Fitting a miniprotein to a mixed surface on a cysteine hydrolase

The site on this cysteine hydrolase, from a bacterium of the Terrabacteria group, posed a problem of mixed chemistry. Leucine, valine and methionine side chains lay among lysines, glutamates and exposed backbone, so a binder had to cover the greasy patches without stranding the polar groups beside them. Nothing was measured in a lab: all structures and outcomes here were computed.

Target sequence: MKESVQNLKELKELLVVVDMVNGFVKKGSLADPYIEHIVPEQIRLIEEFLKAKQGVLFIKDAHTKDSKEFDSFPPHCIKGTEEAELVDELKPYEQVAMSIEKNSTSAIFATGFMELIRRMENLKKVVTVGCEADICVPNLAIPLQNYFNEVNRDTQVIVPLNAIETFDGPGHDRKEYFEIGTKMMAGSGVQLVKKYTIEKESGKHE

Starting binder, 72 residues: QRLREDDDEEAIEEAEDLVAYYAQLYAADADDDDFPSWITFNPDVDPEFLARFAEFLRRDRDDDDDDDDRRG

Modelled complex:
Amino acid sequence: MKESVQNLKELKELLVVVDMVNGFVKKGSLADPYIEHIVPEQIRLIEEFLKAKQGVLFIKDAHTKDSKEFDSFPPHCIKGTEEAELVDELKPYEQVAMSIEKNSTSAIFATGFMELIRRMENLKKVVTVGCEADICVPNLAIPLQNYFNEVNRDTQVIVPLNAIETFDGPGHDRKEYFEIGTKMMAGSGVQLVKKYTIEKESGKHE
Amino acid sequence: QRLREDDDEEAIEEAEDLVAYYAQLYAADADDDDFPSWITFNPDVDPEFLARFAEFLRRDRDDDDDDDDRRG
């Protein structure tokens, strides 16, 4: 029989949903509502991962009022405000998922994130989705793949292109910066796919 | 007809079982260490969420109409 009924070591796949908070998507100085178009695919992925009993983790930008990041970005996603909450379409899934807050553009340094990754000893795939495709997504995906390489873990970071997006604004063309972010990730060993489907025991390609 | 009420009850039970699974999954590591306070789970999930999740499970499992996509 099983030594332990349920624990993080049993997870083979983790879906990480980066920064799908109101301050980037719905409302605020940095919000771009166009990003909403990736939410349906993220829901499909979340529900597939939950049905497969695999992990789901939300990363939420949630800054202190005196965040050092505001030297480089307008104040946004201040902890405890509506901007720092998940978009309404995703918020219900927090009840069956893990959530980690970050005070920077990289979740690698968020308190507890790497400890969580180290506890998931049997991960084979980390699927990373969310926004911004040229900032917080690659700032997680690239160093995370490098961590797995550094310690020789057989784990692949995967980014499905239909579940990431970035914003459009002055000096920041969405299409151009989407290409910059995805080229940086591909060049760093992150696997890009057009769409991700979690592997099922039946109906699997052999 | 296999009644929708039987399928609804089974789907709701499956959704409840999955919620319990995740609550136990996250709680198991808390036994060893200070479980990170930023990790959220709620064993008393919102009834509206539970119903929506159950509907997803029912449609995904009980879809006899997968063959309807065979057009032309």

The binder met the target with two helices and the loop between them. Each variant was made from, and compared with, the best design so far, called the template.

The first variant, Leu18 to Phe with Val19 to Leu, was predicted to bind far worse. These first-helix residues had rested against target Lys53 and Val96, respectively. Both replacements were larger and may have crowded the interface, but the variant could not be placed on the target reliably enough to tell.

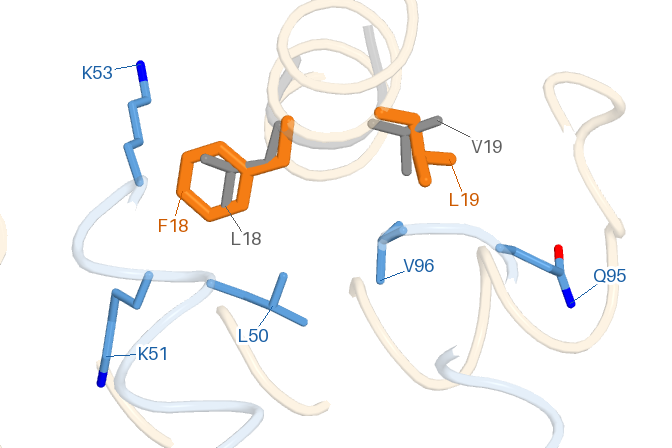
Leu18 to Phe and Val19 to Leu near target Lys53 and Val96, with old side chains gray, new ones orange and target residues blue. These views use one predicted model apiece and draw its polar contacts as dashes; a bond that most other predictions lack is treated as absent in the text.

Tyr26 to Gln with Ala28 to Gln was also expected to give a much weaker binder. Tyr26 had hydrogen-bonded to the backbone of target Val96 while lying against Ala97 and Met98, and Ala28 had touched target Asn7. No dependable complex emerged. Glutamine could hardly replace the ring's flat surface, although either substitution might have been responsible.

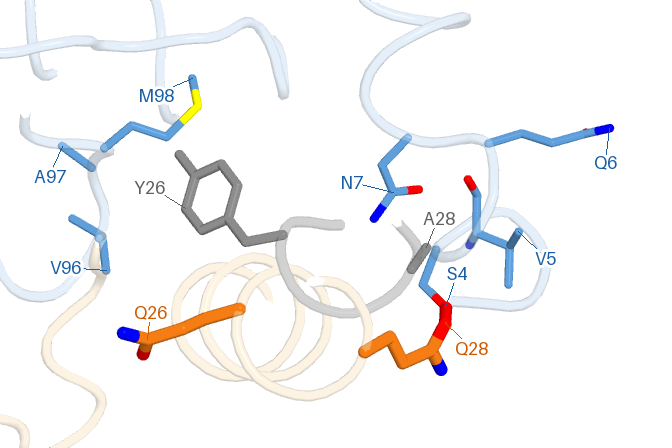
Tyr26 to Gln and Ala28 to Gln near target Asn7, Val96, Ala97 and Met98.

Combining Val19 to Lys, Tyr21 to Phe and Tyr22 to Trp was computed to be unfavorable. Val19 had touched target Val96, while the tyrosines had hydrogen-bonded to the backbone around target Leu50 and Lys53. The variant removed both hydroxyls and added charge and bulk, and its uncertain placement left those effects inseparable.

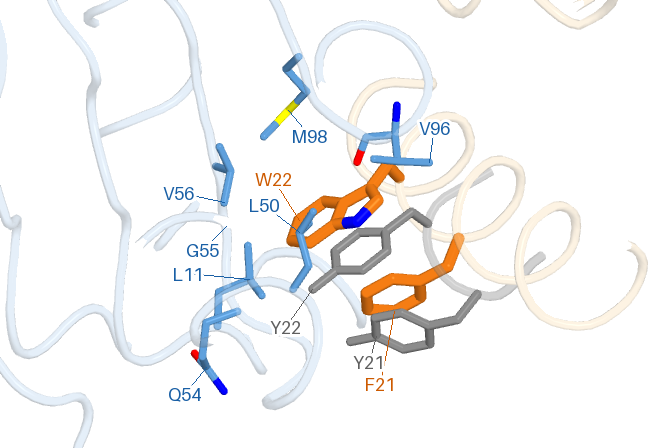
Tyr21 to Phe and Tyr22 to Trp near target Leu50, Gln54 and Val96.

With Tyr26 to Ala, Trp38 to Gln and Thr40 to Asn, the design was predicted to bind worse. In the template's loop, Trp38 had covered target Ile100, Thr111 and Gly112, and Thr40 had bonded to the backbone of target Glu94. The new contacts could not be trusted, but a second setback on replacing Tyr26 suggested that its ring mattered.

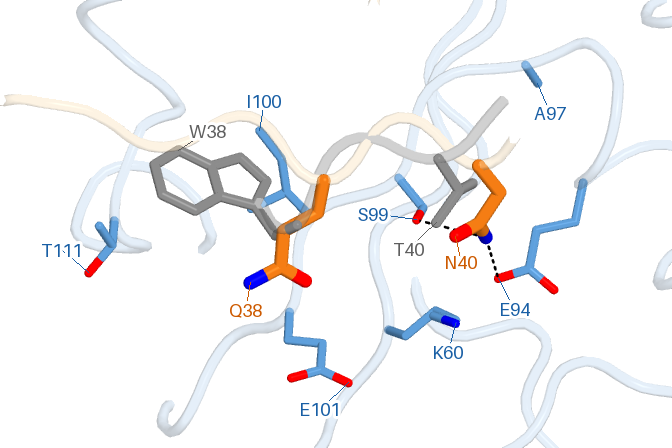
Trp38 to Gln and Thr40 to Asn near target Glu94, Ile100 and Thr111.

Leu18 to Ile with Arg52 to Met was expected to make a stronger binder, and became the template. Ile18 only grazed target Lys53, where leucine had packed. On the second helix, Met52 settled against target Tyr93, which arginine had scarcely reached. A flexible nonpolar chain suits an aromatic neighbor and was a plausible source of the gain, though binder Asp64 also picked up a salt bridge to target Lys200.

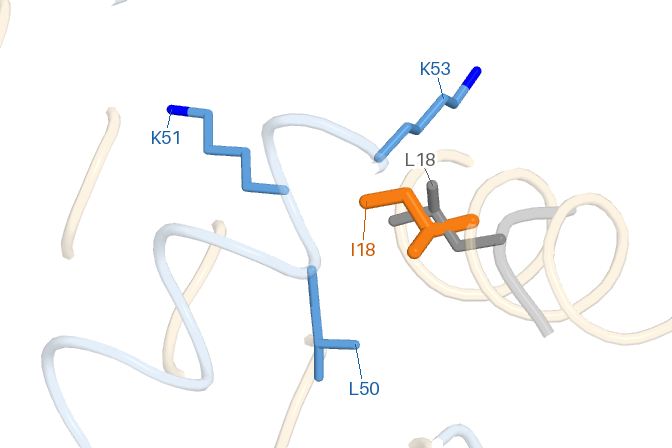
Leu18 to Ile beside target Leu50, Lys51 and Lys53.

The next variant carried Tyr21 to Phe, Trp38 to Gln and Phe56 to Tyr. It was predicted to bind better, and all three were kept. Phe21 still lay against target Gln6 and Lys53, without the hydrogen bond. Gln38 retained only target Thr111, Tyr56 held target Glu47 but left Lys51, and binder Pro36 now reached target Gly112. These mostly reduced contacts did not explain the gain, but neither the Tyr21 hydroxyl nor the tryptophan appeared essential.

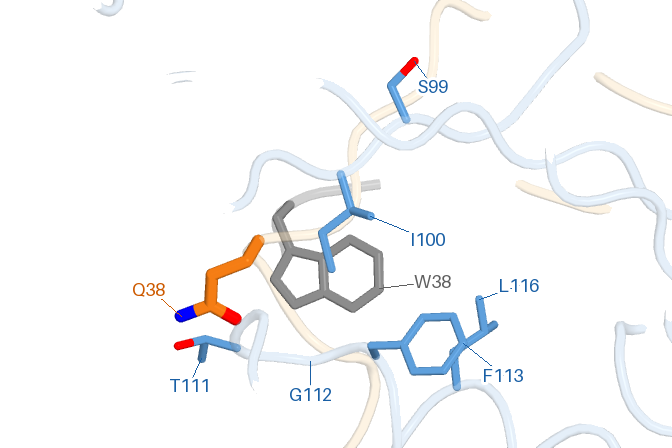
Trp38 to Gln near target Ile100, Thr111 and Gly112.

Leu25 to Tyr together with Tyr56 to Gln was computed to be strongly unfavorable. Leu25 had nestled against target Asn7 and Leu8, and Tyr56 against target Glu47. With no credible arrangement to inspect, crowding at position 25 and loss of the ring at 56 both remained possible causes.

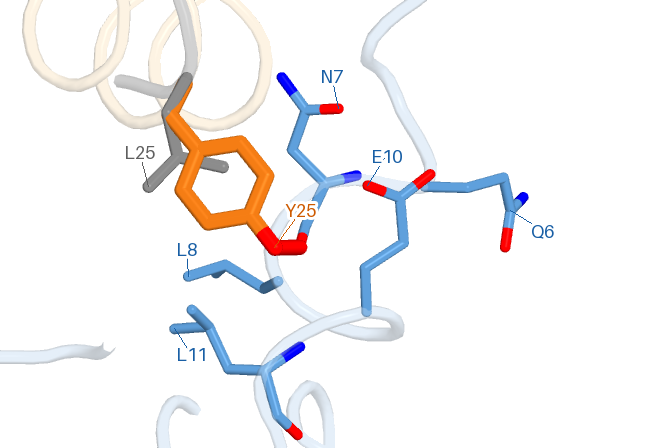
Leu25 to Tyr near target Asn7, Leu8 and Leu11.

Tyr22 to Arg with Asp60 to Glu was expected to yield a weaker binder. Arg22 preserved the hydrogen bonds to the backbone of target Phe49 and Gln54 and stayed on Leu50, but traded packing on Lys53 and Gln54 for Val96. Glu60 kept the salt bridge to target Lys51, while binder Tyr26 lost its backbone hydrogen bond. A positive charge probably suited this lysine-flanked patch less well than a ring.

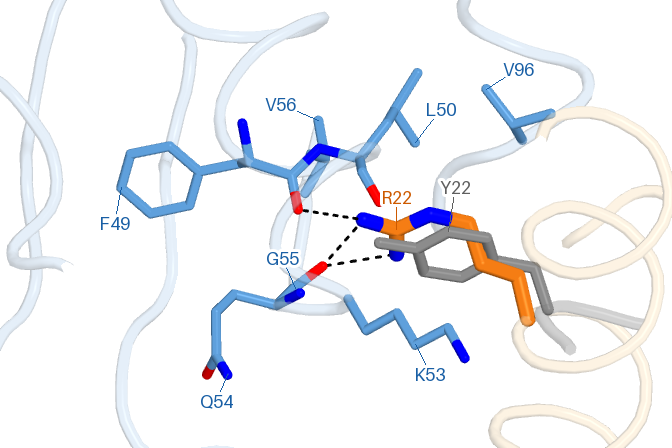
Tyr22 to Arg near target Phe49, Leu50, Lys53 and Gln54.

A variant with Phe35 to Tyr and Phe53 to Lys was predicted to bind much worse. Tyr35 stayed on target Arg119 but lost Leu8. The binder's new Lys53 formed a salt bridge with target Glu47, yet gave up the phenylalanine's contact with target Leu50. An exposed ion pair may have been poor compensation for nonpolar packing, and several other contacts disappeared too.

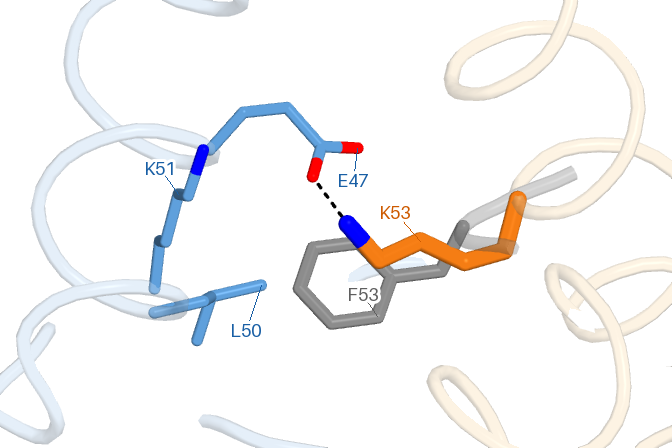
Binder Phe53 to Lys near target Glu47, Leu50 and Lys51.

Tyr22 to Phe with Pro43 to Val was computed to be favorable, giving a new template. Phe22 made no hydrogen bonds but still packed on target Leu50, Lys53 and Gln54. Set beside the arginine variant, this suggested that the ring mattered more than the bonds. Neither residue at 43 made lasting contact, but removing proline may have let the loop adjust, since binder Asn42 gained contact with target Gln95 and a bond to the Glu94 backbone.

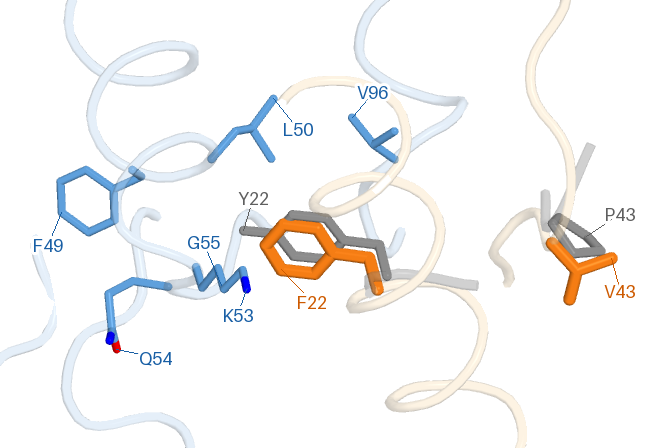
Tyr22 to Phe and Pro43 to Val, with target Leu50, Lys53 and Gln54.

Ile39 to Val, Thr40 to His and Asp60 to Glu together were predicted to bind better and were carried forward. Val39 kept target Met98, Ile100 and Leu116 and added Gly112, perhaps because a smaller side chain sat closer. His40 lost threonine's side-chain bond but maintained the backbone-to-backbone bond with target Ser99. Glu60 paired with target Lys51 as aspartate had. No one substitution could be credited.

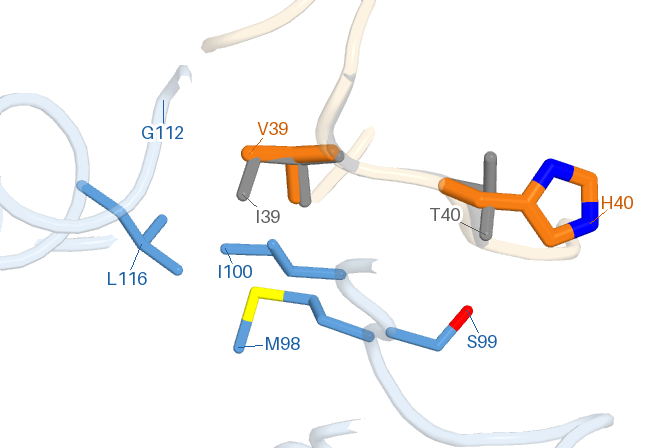
Ile39 to Val and Thr40 to His near target Met98, Ser99, Ile100 and Leu116.

Phe21 to Gln with Gln38 to Arg was expected to be a far weaker binder. Gln21 held target Lys53 but lost Gln6, and binder residues 25, 26 and 28 each shed a contact. Arg38 still touched target Thr111 but brought its charge close to target Lys79. Both repulsion and a loosened first helix could have contributed.

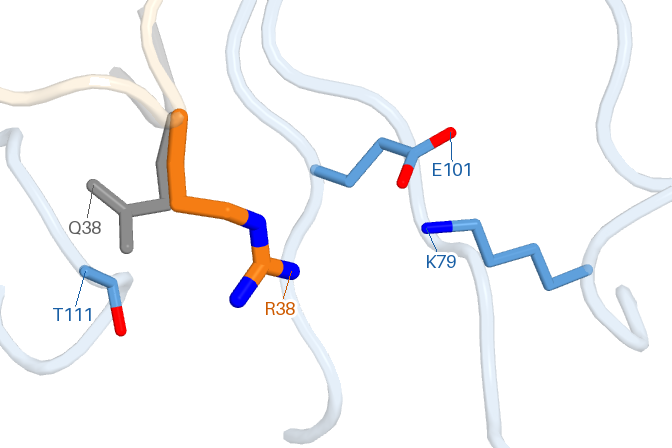
Gln38 to Arg near target Lys79 and Thr111.

Leu25 to Val with Glu60 to Asp was predicted to bind about equally well, so the template stayed. Valine kept target Gln6, Asn7 and Leu8 but fell short of Glu10 and Leu11, which binder Phe21 took over, possibly offsetting the loss. Asp60 preserved the salt bridge to target Lys51.

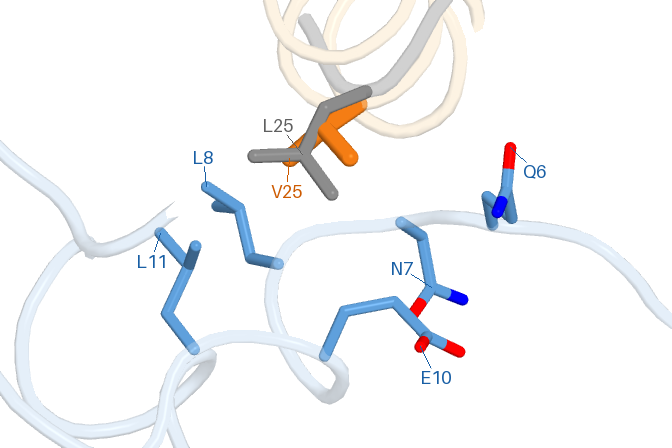
Leu25 to Val near target Leu8, Glu10 and Leu11.

Pro36 to Ile, Leu57 to Ala and Asp68 to Lys were computed to be highly unfavorable as a set. Proline had lain against target Gly112 and Glu115, whereas isoleucine found no steady partner. Ala57 hardly reached target Lys51, which leucine had covered, and position 68 had no stable contact either way. The two packing losses were the likelier causes, with proline's rigidity perhaps also missed.

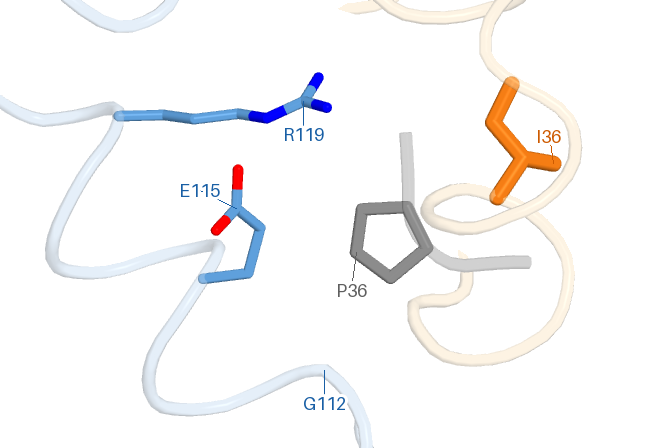
Pro36 to Ile near target Gly112, Glu115 and Arg119.

Ala28 to Glu with His40 to Asn was computed to be roughly neutral and was not kept. Glu28 added target Gln6 to the existing Asn7 contact. Asn40 retained the bond to target Ser99, as suits an interaction made through the backbone.

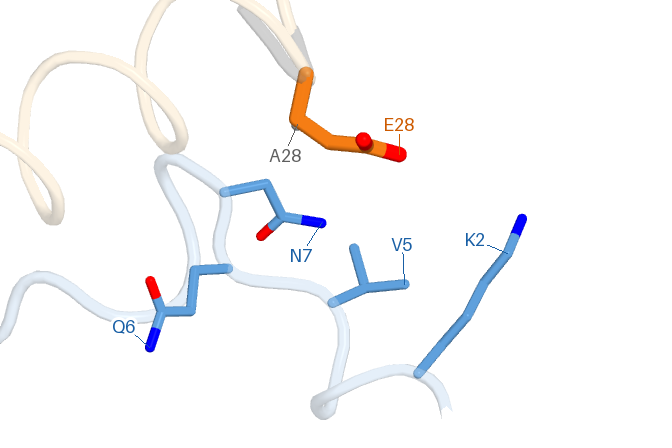
Ala28 to Glu near target Gln6 and Asn7.

The best design was therefore the template made by Ile39 to Val, Thr40 to His and Asp60 to Glu, which had inherited Ile18, Phe21, Phe22, Gln38, Val43, Met52 and Tyr56. It was predicted to bind far better than the start, with a confidently modelled interface.

Final binder: QRLREDDDEEAIEEAEDIVAFFAQLYAADADDDDFPSQVHFNVDVDPEFLAMFAEYLRRERDDDDDDDDRRG

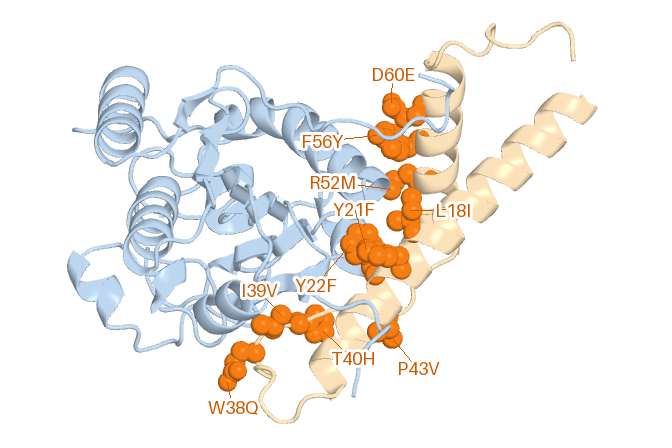
The final complex, with the target pale blue, the binder pale orange and side chains that differ from the start as orange spheres.

The predictions favored nonpolar packing with a few polar anchors, though every lesson came from grouped substitutions. On the binder's first helix, that meant phenylalanines at 21 and 22 around target Lys53, leucine or valine at 25 against target Leu8, and Tyr26 bonded to the target Val96 backbone. In the loop, it meant Pro36, a compact nonpolar residue at 39 against target Met98, Ile100 and Leu116, and a backbone bond from 40, whose side chain could vary. On the second helix, Phe49 and Met52 met target Tyr93, Phe53 covered target Leu50, and Tyr56, Leu57 and either acid at 60 engaged target Lys51. The predictions argued against extra bulk at 18, 19 or 25, positive charge at 22, 38 or 53, and stripping away the rings or nonpolar side chains that covered the target.